User: The target is nucleoid-associated protein B1H07_02705 from Campylobacterota: MFDPKDMSGMFEKLQEYSKQAREEQSQQIFNSSVGGGMVDISINGINEVVELNIDDELLDDKDSLKILLISAINDVLKQAEKNKEQQAVSLLSKVSPKTTE

The starting antibody Fv, numbered sequentially along each chain (H: heavy, L: light; target residues unprefixed): VH: QVHLVQSGSELKKPGASVKVSCKASGYISTKPEIKWVRQAPGQGLEWMGWIRRGNGETAYAQGFTGRFVFSLDTSVDTAFLEISSLKTEDTGIYYCATIAYDPADPSGYPIRALYVWGRGTLVTVSS VL: QSVLTQPPSASGTPGQSVNISCSGSSSLMGKRHVYWYQQLPGTAPKLLIYRNDQRPSGVPDRFSGSKSDTSASLAISGLRSEDEADYYCATLEPVLNETLFGGGTKLTVL

Backbone model:
């Protein structure tokens, strides 16, 4: 059974580190390029799209454009999600109460 | 400039394996594919597929999904094509190629075609 | 069979012009840029034309390309004996990231 006071202290540290992590995530960039470079997308770590390039050859080929956009968007979202999971694990290791072995 | 240097010709018997190399040098974009093309004697160019340098992802054309394996050694920027259980009909020249920018193109619009080619590796399979 | 159809051969005499055709379905040709490759005997292919009508550096302007909704054409003016080669049209299929080659045209210069 854990002590409620230890949980309260850990929760405060998680909130503090979470704010710092969000600021760092906004500076991260994730990229995807598909279709031989005909679609390029970049997002930051807070899931804002910061760059999108589409080759003019696709503008009259709606079916190919849709497939390539979905592929590129899903790829960068997976990269960002993986990075957030790694940072969440790191935050928990920093705030876990240390116990005597 | 990008250059692709391919390994030398190979003489093999049916049932053997062969592994041909394609070393890339010079500036390459962060995730270029190395693309493979076969040409049997007296025949046209035949698309085989590609391997992506950034993550090792592969795609194989229909007909090349079995005995043909693309691989990569990023420490020396070298792609490989391995063909197992060689048959006499595997005889041919195997090219690697990649897309590149034309540095003299003032528009900066990328060339999305096979601009850089290796010289080819002749693989001869005979009993 | 290739989705891009080329005549198996073509011929011309020095100084004349020759056209090499490349045809496909309107759904393919209406959407895709066409590329042309030259393969001199015993050598690797070399890009001649990209995006229907653009020449990379080092390709002489006597090589030119054009495209309609169902066909593309490589034109060679001022034909020379060194132009004797195999010529391939191609497209890039973007979803699979595949190059679709035509069957090739052997050009003979007589």
């Amino acid at each position: 059974m854990f002590d409620p006071k230890d949980m309260s202290g850990m929760f405060e540290k998680l909130q503090e580190y979470s704010k710092q992590a969000r600021e760092e995530q906004s500076q991260q960039i994730f990229n995807s390029s598909v279709g031989g470079g005909m679609v390029d997308i970049s997002i930051n770590g807070i899931n804002e799209v910061v760059e999108l390039n589409i080759d003019d050859e696709l503008l009259d080929d709606k079916d190919s454009l849709k497939i390539l956009l979905i592929s590129a968007i899903n790829d960068v979202l997976k990269q960002a999600e993986k990075n957030k999971e790694q940072q969440a694990v790191s935050l928990l290791s920093k705030v876990s109460p240390k116990t005597t072995e | 400039q990008v250059h692709l240097v391919q390994s030398g010709s190979e003489l093999k018997k049916p049932g053997a394996s062969v592994k041909v190399s394609c070393k890339a040098s010079g500036y390459i974009s962060t995730k270029p594919e190395i693309k493979w093309v076969r040409q049997a004697p007296g025949q046209g160019l035949e698309w085989m597929g590609w391997i992506r340098r950034g993550n090792g992802e592969t795609a194989y054309a229909q007909g090349f999904t079995g005995r043909f394996v693309f691989s990569l050694d990023t420490s020396v920027d070298t792609a490989f094509l391995e063909i197992s259980s060689l048959k006499t009909e595997d005889t041919g020249i195997y090219y690697c190629a990649t897309i590149a920018y034309d540095p003299a193109d003032p528009s900066g619009y990328p060339i999305r075609a096979l601009y850089v080619w290796g010289r080819g590796t002749l693989v001869t399979v005979s009993s | 069979q290739s989705v891009l159809t080329q005549p198996p051969s073509a011929s011309g005499t020095p100084g004349q012009s020759v056209n090499i055709s490349c045809s496909g379905s309107s759904s393919l040709m209406g959407k895709r840029h066409v590329y042309w490759y030259q393969q001199l005997p015993g050598t690797a292919p070399k890009l001649l034309i990209y995006r229907n009508d653009q020449r990379p550096s080092g390709v002489p302007d006597r090589f030119s390309g054009s495209k309609s909704d169902t066909s593309a054409s490589l034109a060679i003016s001022g034909l020379r004996s060194e132009d004797e080669a195999d010529y391939y049209c191609a497209t890039l299929e973007p979803v699979l990231n595949e190059t679709l080659f035509g069957g090739g045209t052997k050009l003979t210069v007589l």

Advisor: All structures and binding effects here are computed predictions, not experimental findings.

User: The first design is H:K31H+H:R112W+L:K31H+L:N97T. H:R112, in CDR-H3, salt-bridges D55, hydrogen-bonds to the G36 and G37 backbone and packs against M38. L:K31 pairs with D61, L:N97 grazes G36, and H:K31 has no steady partner. Any binding penalty?

Advisor: Yes, a large predicted penalty, with no reliable pose. Losing two positive charges opposite aspartates may contribute.

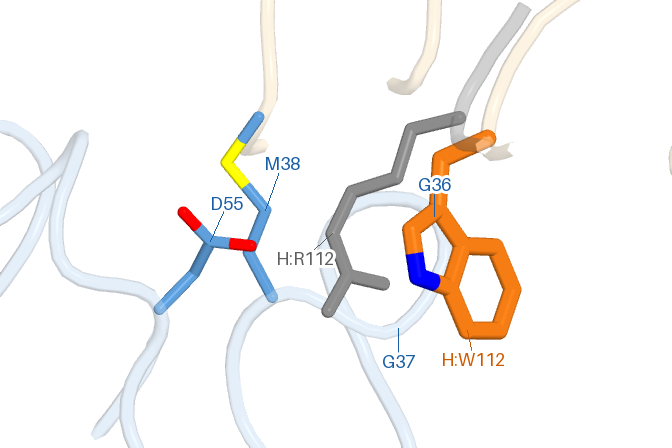
H:R112W overlaid on the parent pose near G36, G37, M38 and D55, with the old side chain gray, the new orange and target residues blue. The close-ups each come from a single predicted structure, whose polar contacts are dashed; the text goes by what most predictions agree on, which may be fewer bonds.

User: H:Y109H+H:R112Y+L:K31R+L:N97H changes three of those positions plus H:Y109, which hydrogen-bonds to D55. Is complex formation favoured or disfavoured?

Advisor: Strongly disfavoured in the prediction, which finds no convincing complex. Two D55 partners change together, possibly more than that site tolerates.

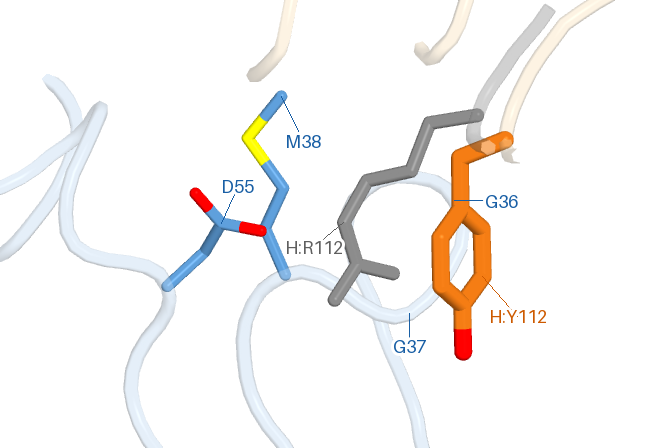
H:R112Y overlaid on the parent pose near G36, G37, M38 and D55.

User: In H:I34L+L:L28I+L:E93D+L:P94F, only L:P94 in CDR-L3 has steady contacts, against M38 and L58. Is binding gained or reduced?

Advisor: Predicted binding is sharply reduced, and the pose is uncertain. The other swaps are conservative, so I suspect phenylalanine crowds the proline's site.

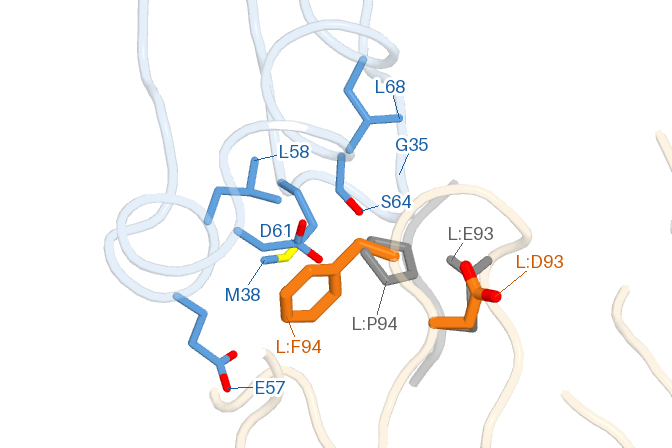
L:P94F and L:E93D near M38, L58 and L68.

User: H:P110K+H:I111Y changes two CDR-H3 residues with no steady target contact. Should it go into affinity maturation?

Advisor: Yes; it is predicted to boost binding, and becomes the parent sequence. Neither new residue engages the target, so direct contacts don't explain the gain. The loop's shape may change.

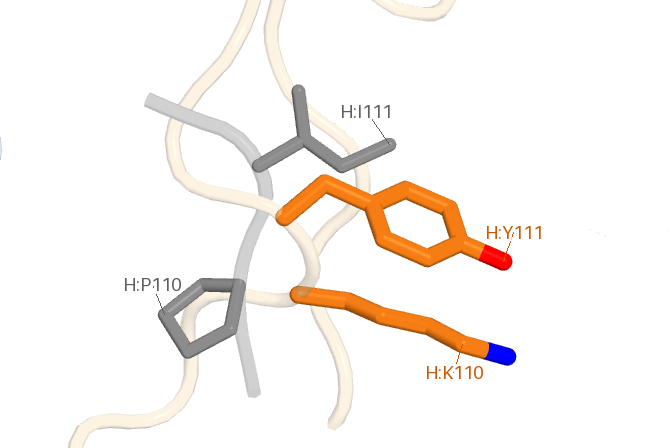
H:P110K and H:I111Y, with no target residue close enough to draw.

User: Any penalty from H:S107R+H:Y109Q+L:R51K+L:P94K? In this parent, H:S107 grazes G37, D40 and N53, and H:Y109 hydrogen-bonds to S33 and rests on G37. L:R51 salt-bridges D55, and L:P94 sits against M38 and L58.

Advisor: Yes, a heavy one in the model, which gives no dependable pose. Charged lysine probably suits the proline's hydrophobic site poorly, though any of the four could contribute.

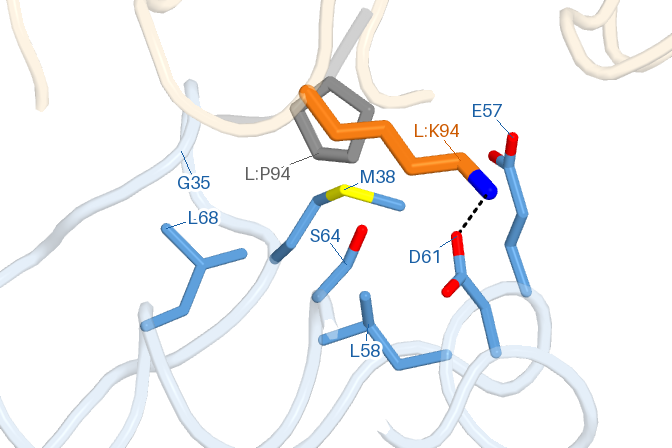
L:P94K near M38, L58 and L68.

User: H:S107R+H:R112Y replaces that serine and the arginine now bonding to D55 and the G37 backbone. Does it favour complex formation?

Advisor: Predicted formation is about unaffected, and the parent stays. H:R107 finds no steady partner. H:Y112 packs along G36, G37, M38 and D55 and hydrogen-bonds to D55 and the G37 backbone, apparently replacing the salt bridge. Tyrosine alone therefore may not explain the second design's loss.

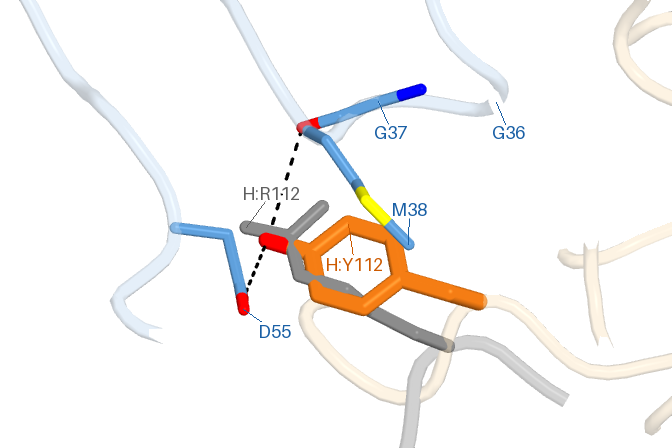
H:R112Y near G36, G37, M38 and D55.

User: H:K31 now salt-bridges D40, and L:N97 hydrogen-bonds to the G36 backbone. Is binding gained or reduced with H:K31W+L:N97P?

Advisor: Greatly reduced, by prediction, with no settled pose. Tryptophan lacks the charge and proline cannot donate a hydrogen bond; either loss could matter.

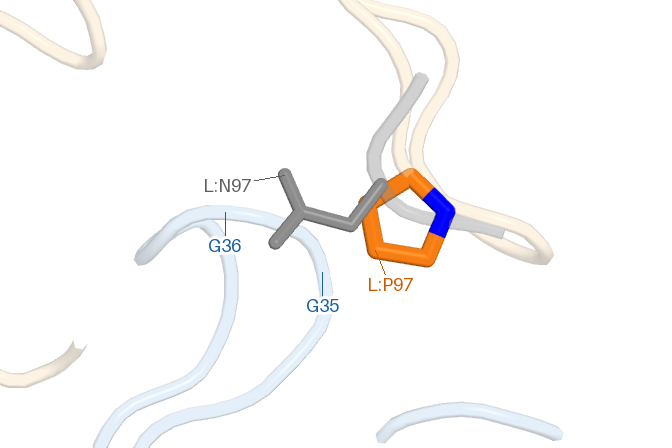
L:N97P near G35 and G36.

User: H:G54Q+L:T99W alters CDR-H2 and CDR-L3 residues without steady contacts. Is it one for affinity maturation?

Advisor: Yes; modelled binding improves, making this the parent sequence. H:Q54 only brushes N31 and Q79, and L:W99 has no steady contact. Elsewhere, H:R112 trades its G37 hydrogen bond for an E57 salt bridge, and L:L92 gains packing on G36, suggesting an indirect benefit.

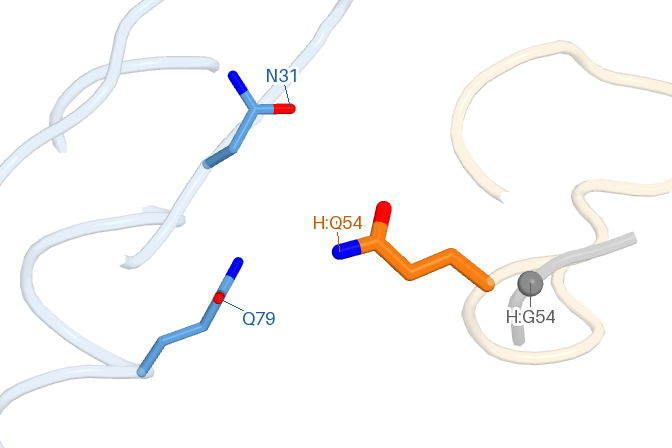
H:G54Q near N31 and Q79.

User: H:E33 grazes S33, while L:L92 lies against G36 and M38. Does H:E33N+L:L92F carry a penalty?

Advisor: Yes, a large computed penalty, leaving no trustworthy pose. A rigid ring may fit poorly against the glycine loop, but the lost glutamate could also matter.

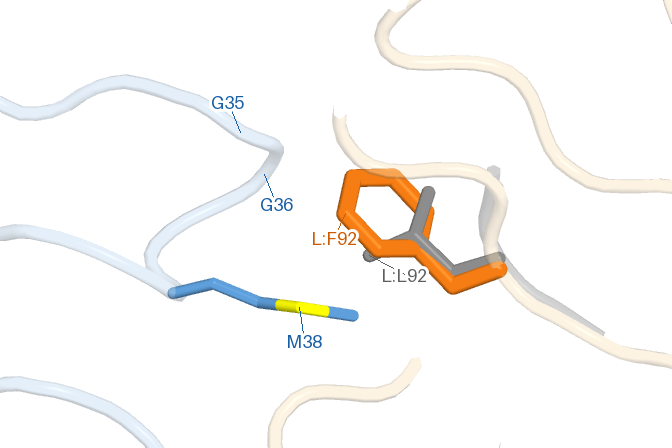
L:L92F overlaid on the parent pose near G35, G36 and M38.

User: H:R112 now packs against M38 and pairs with D55 and E57; L:R51 also pairs with D55. Is the complex favoured or disfavoured by H:R112L+L:R51N?

Advisor: Strongly disfavoured in the model, with no clear pose. D55 loses both positive partners, and leucine, unlike tyrosine, offers no substitute hydrogen bond, which is a plausible cause.

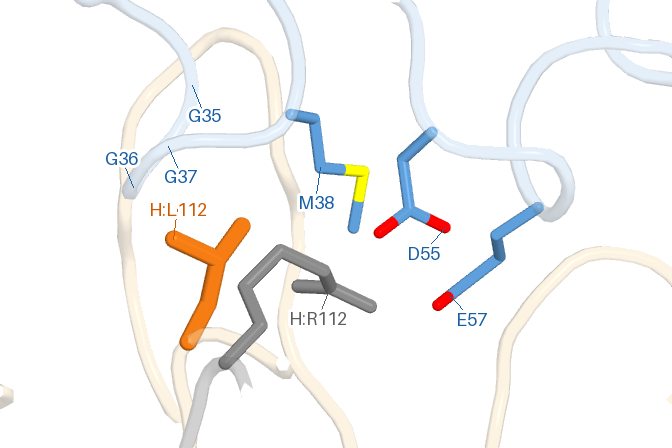
H:R112L overlaid on the parent pose near M38, D55 and E57.

User: H:P106G+H:R112K+L:R32I+L:Y35V also changes that arginine. H:P106's backbone hydrogen-bonds to N53, L:R32 salt-bridges E57 and D61, and L:Y35 skims E57. Is binding gained or reduced?

Advisor: Predicted binding falls steeply, and no credible pose emerges. Lysine keeps one charge, but isoleucine removes another from the acidic patch and glycine may loosen CDR-H3. Their effects can't be separated.

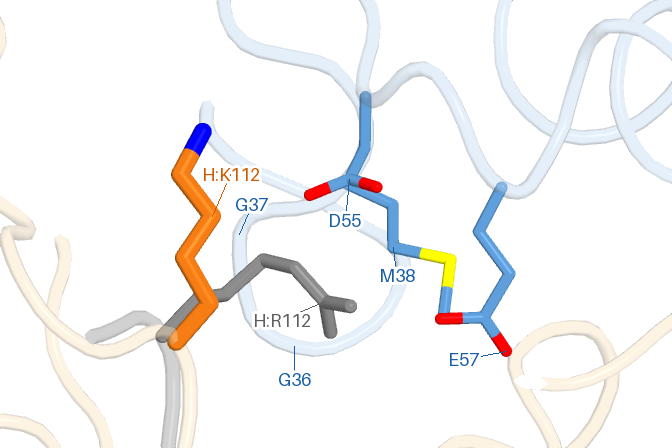
H:R112K overlaid on the parent pose near M38, D55 and E57.

User: H:S107 lightly touches N53, and H:Y109 still contacts S33 and G37. Should H:S107G+H:Y109K enter affinity maturation?

Advisor: Optional; predicted binding is about the same, and the parent stays. H:G107 has no steady contact, while H:K109 packs against N53. H:R112 gains hydrogen bonds to the G36 and G37 backbone but loses its E57 bridge and D55 packing, and H:P106 releases N53. These changes may cancel out.

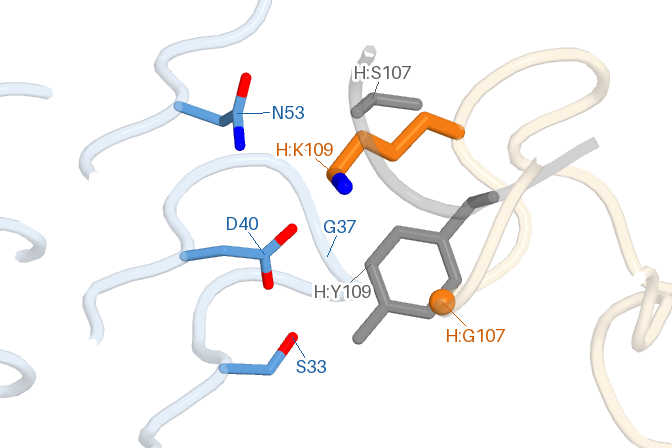
H:Y109K and H:S107G near S33, G37, D40 and N53.

User: H:Y109H+L:R51Y replaces the same tyrosine and L:R51's salt bridge to D55. Any penalty?

Advisor: Yes, a predicted penalty, though a pose remains. H:H109 has no steady contact, and L:Y51 hydrogen-bonds to D55 without a charge. H:K31 also leaves N31, and H:P106 its N53 bond. Since the preceding design tolerates losing H:Y109, the missing salt bridge seems the likelier cause.

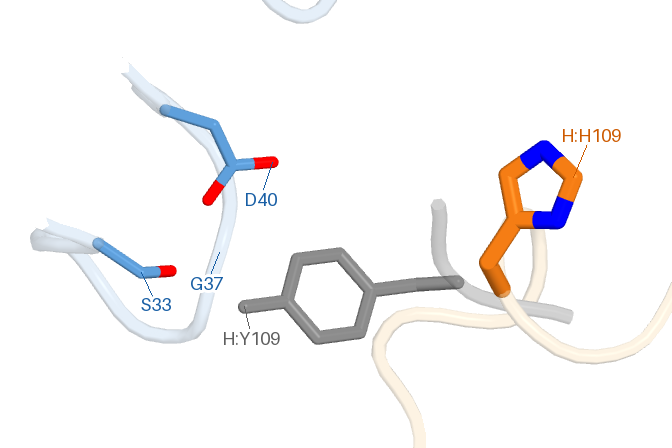
H:Y109H near S33, G37 and D40.

User: H:R52 only brushes S33, and L:P94 now nestles against M38, L58 and L68. Does H:R52L+L:P94F favour or disfavour the complex?

Advisor: It is predicted to disfavour it strongly, with no reliable pose. Phenylalanine fares badly with different companions now, suggesting that hydrophobicity alone is insufficient here.

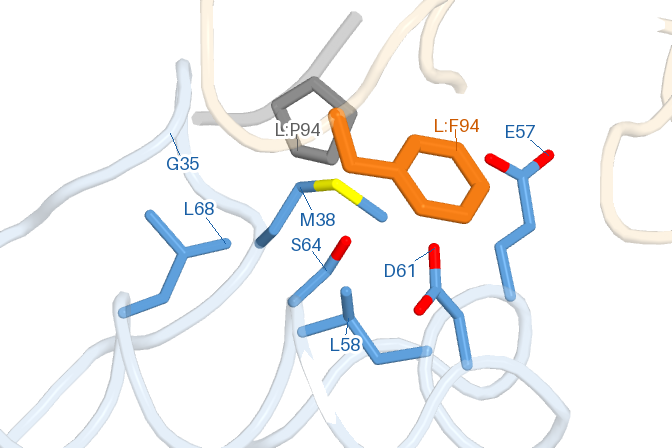
L:P94F near M38, L58 and L68.

User: L:H33K+L:P94N changes that proline and L:H33, which packs against E57 and hydrogen-bonds to it through its own backbone. Is binding gained or reduced?

Advisor: Much reduced in the prediction, without a definite pose. Asparagine is small but polar, and may lose both proline's packing and its backbone restraint. The lysine's share is unknown.

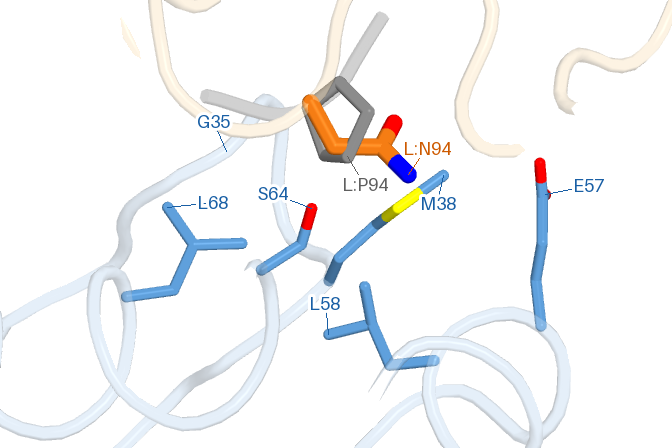
L:P94N near M38, L58 and L68.

User: In H:A100E+H:G108D+H:Y109P+L:V34I, only H:Y109 has steady contacts, with S33 and G37. Should it go into affinity maturation?

Advisor: Yes; it is predicted to strengthen binding and becomes the parent sequence. H:P109 rests on G37, H:E100 and L:I34 have no steady contacts, and H:D108 sits near D55, normally a repulsive pairing. H:I99 gains packing on G36, H:Y101 bonds to S33, and H:S107 takes over the backbone bond to N53 from H:P106, while L:P94 loses L58. CDR-H3 seems to resettle favourably, but no single mutation can be credited.

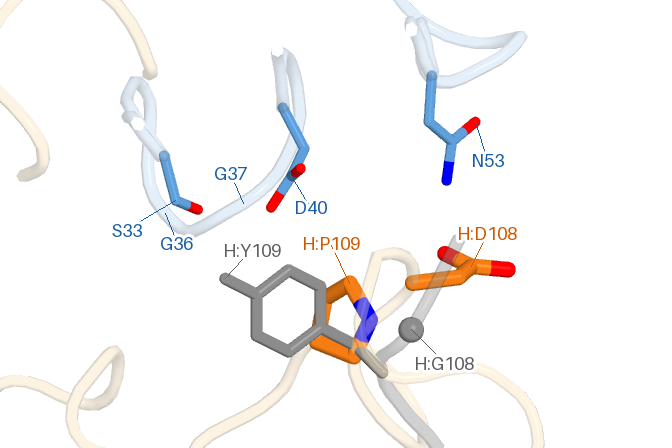
H:Y109P and H:G108D near S33, G36, G37, D40 and N53.

User: Which design is best overall, and what does this target want?

Advisor: The best carries H:P110K+H:I111Y, H:G54Q+L:T99W and H:A100E+H:G108D+H:Y109P+L:V34I: VH: QVHLVQSGSELKKPGASVKVSCKASGYISTKPEIKWVRQAPGQGLEWMGWIRRQNGETAYAQGFTGRFVFSLDTSVDTAFLEISSLKTEDTGIYYCATIEYDPADPSDPKYRALYVWGRGTLVTVSS VL: QSVLTQPPSASGTPGQSVNISCSGSSSLMGKRHIYWYQQLPGTAPKLLIYRNDQRPSGVPDRFSGSKSDTSASLAISGLRSEDEADYYCATLEPVLNEWLFGGGTKLTVL

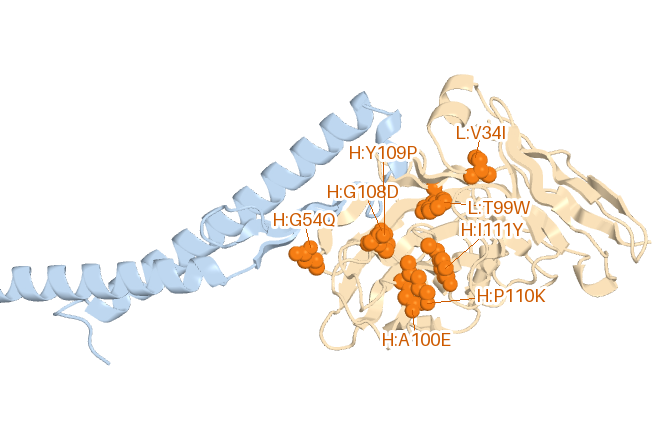
The whole final complex, target pale blue and binder pale orange, with side chains changed from the start as orange spheres.

Its predicted binding is far better than the start's, with moderate confidence in the interface. Mutations always come in groups, so preferences at single positions are inferred.

The predictions favour positive partners for the acidic D55, E57 and D61, chiefly H:R112, L:R51 and L:R32, supported by L:K31 and L:H33, and H:K31 opposite D40. Tyrosine can stand in at H:112 in one design, apparently by keeping hydrogen bonds.

They also favour compact nonpolar side chains in CDR-L3: L:L92 on M38, L:P94 on M38 and L68, and L:V95 on S64 and I67. Hydrogen bonds from L:N97, H:Y101 and H:S107's backbone hold G36, S33 and N53.

Predicted gains come mostly from positions without steady contacts, especially in CDR-H3, where H:109 also accepts lysine or proline. The models argue against replacing L:P94 or L:R51, adding bulk at L:92, or removing several charged contacts at once.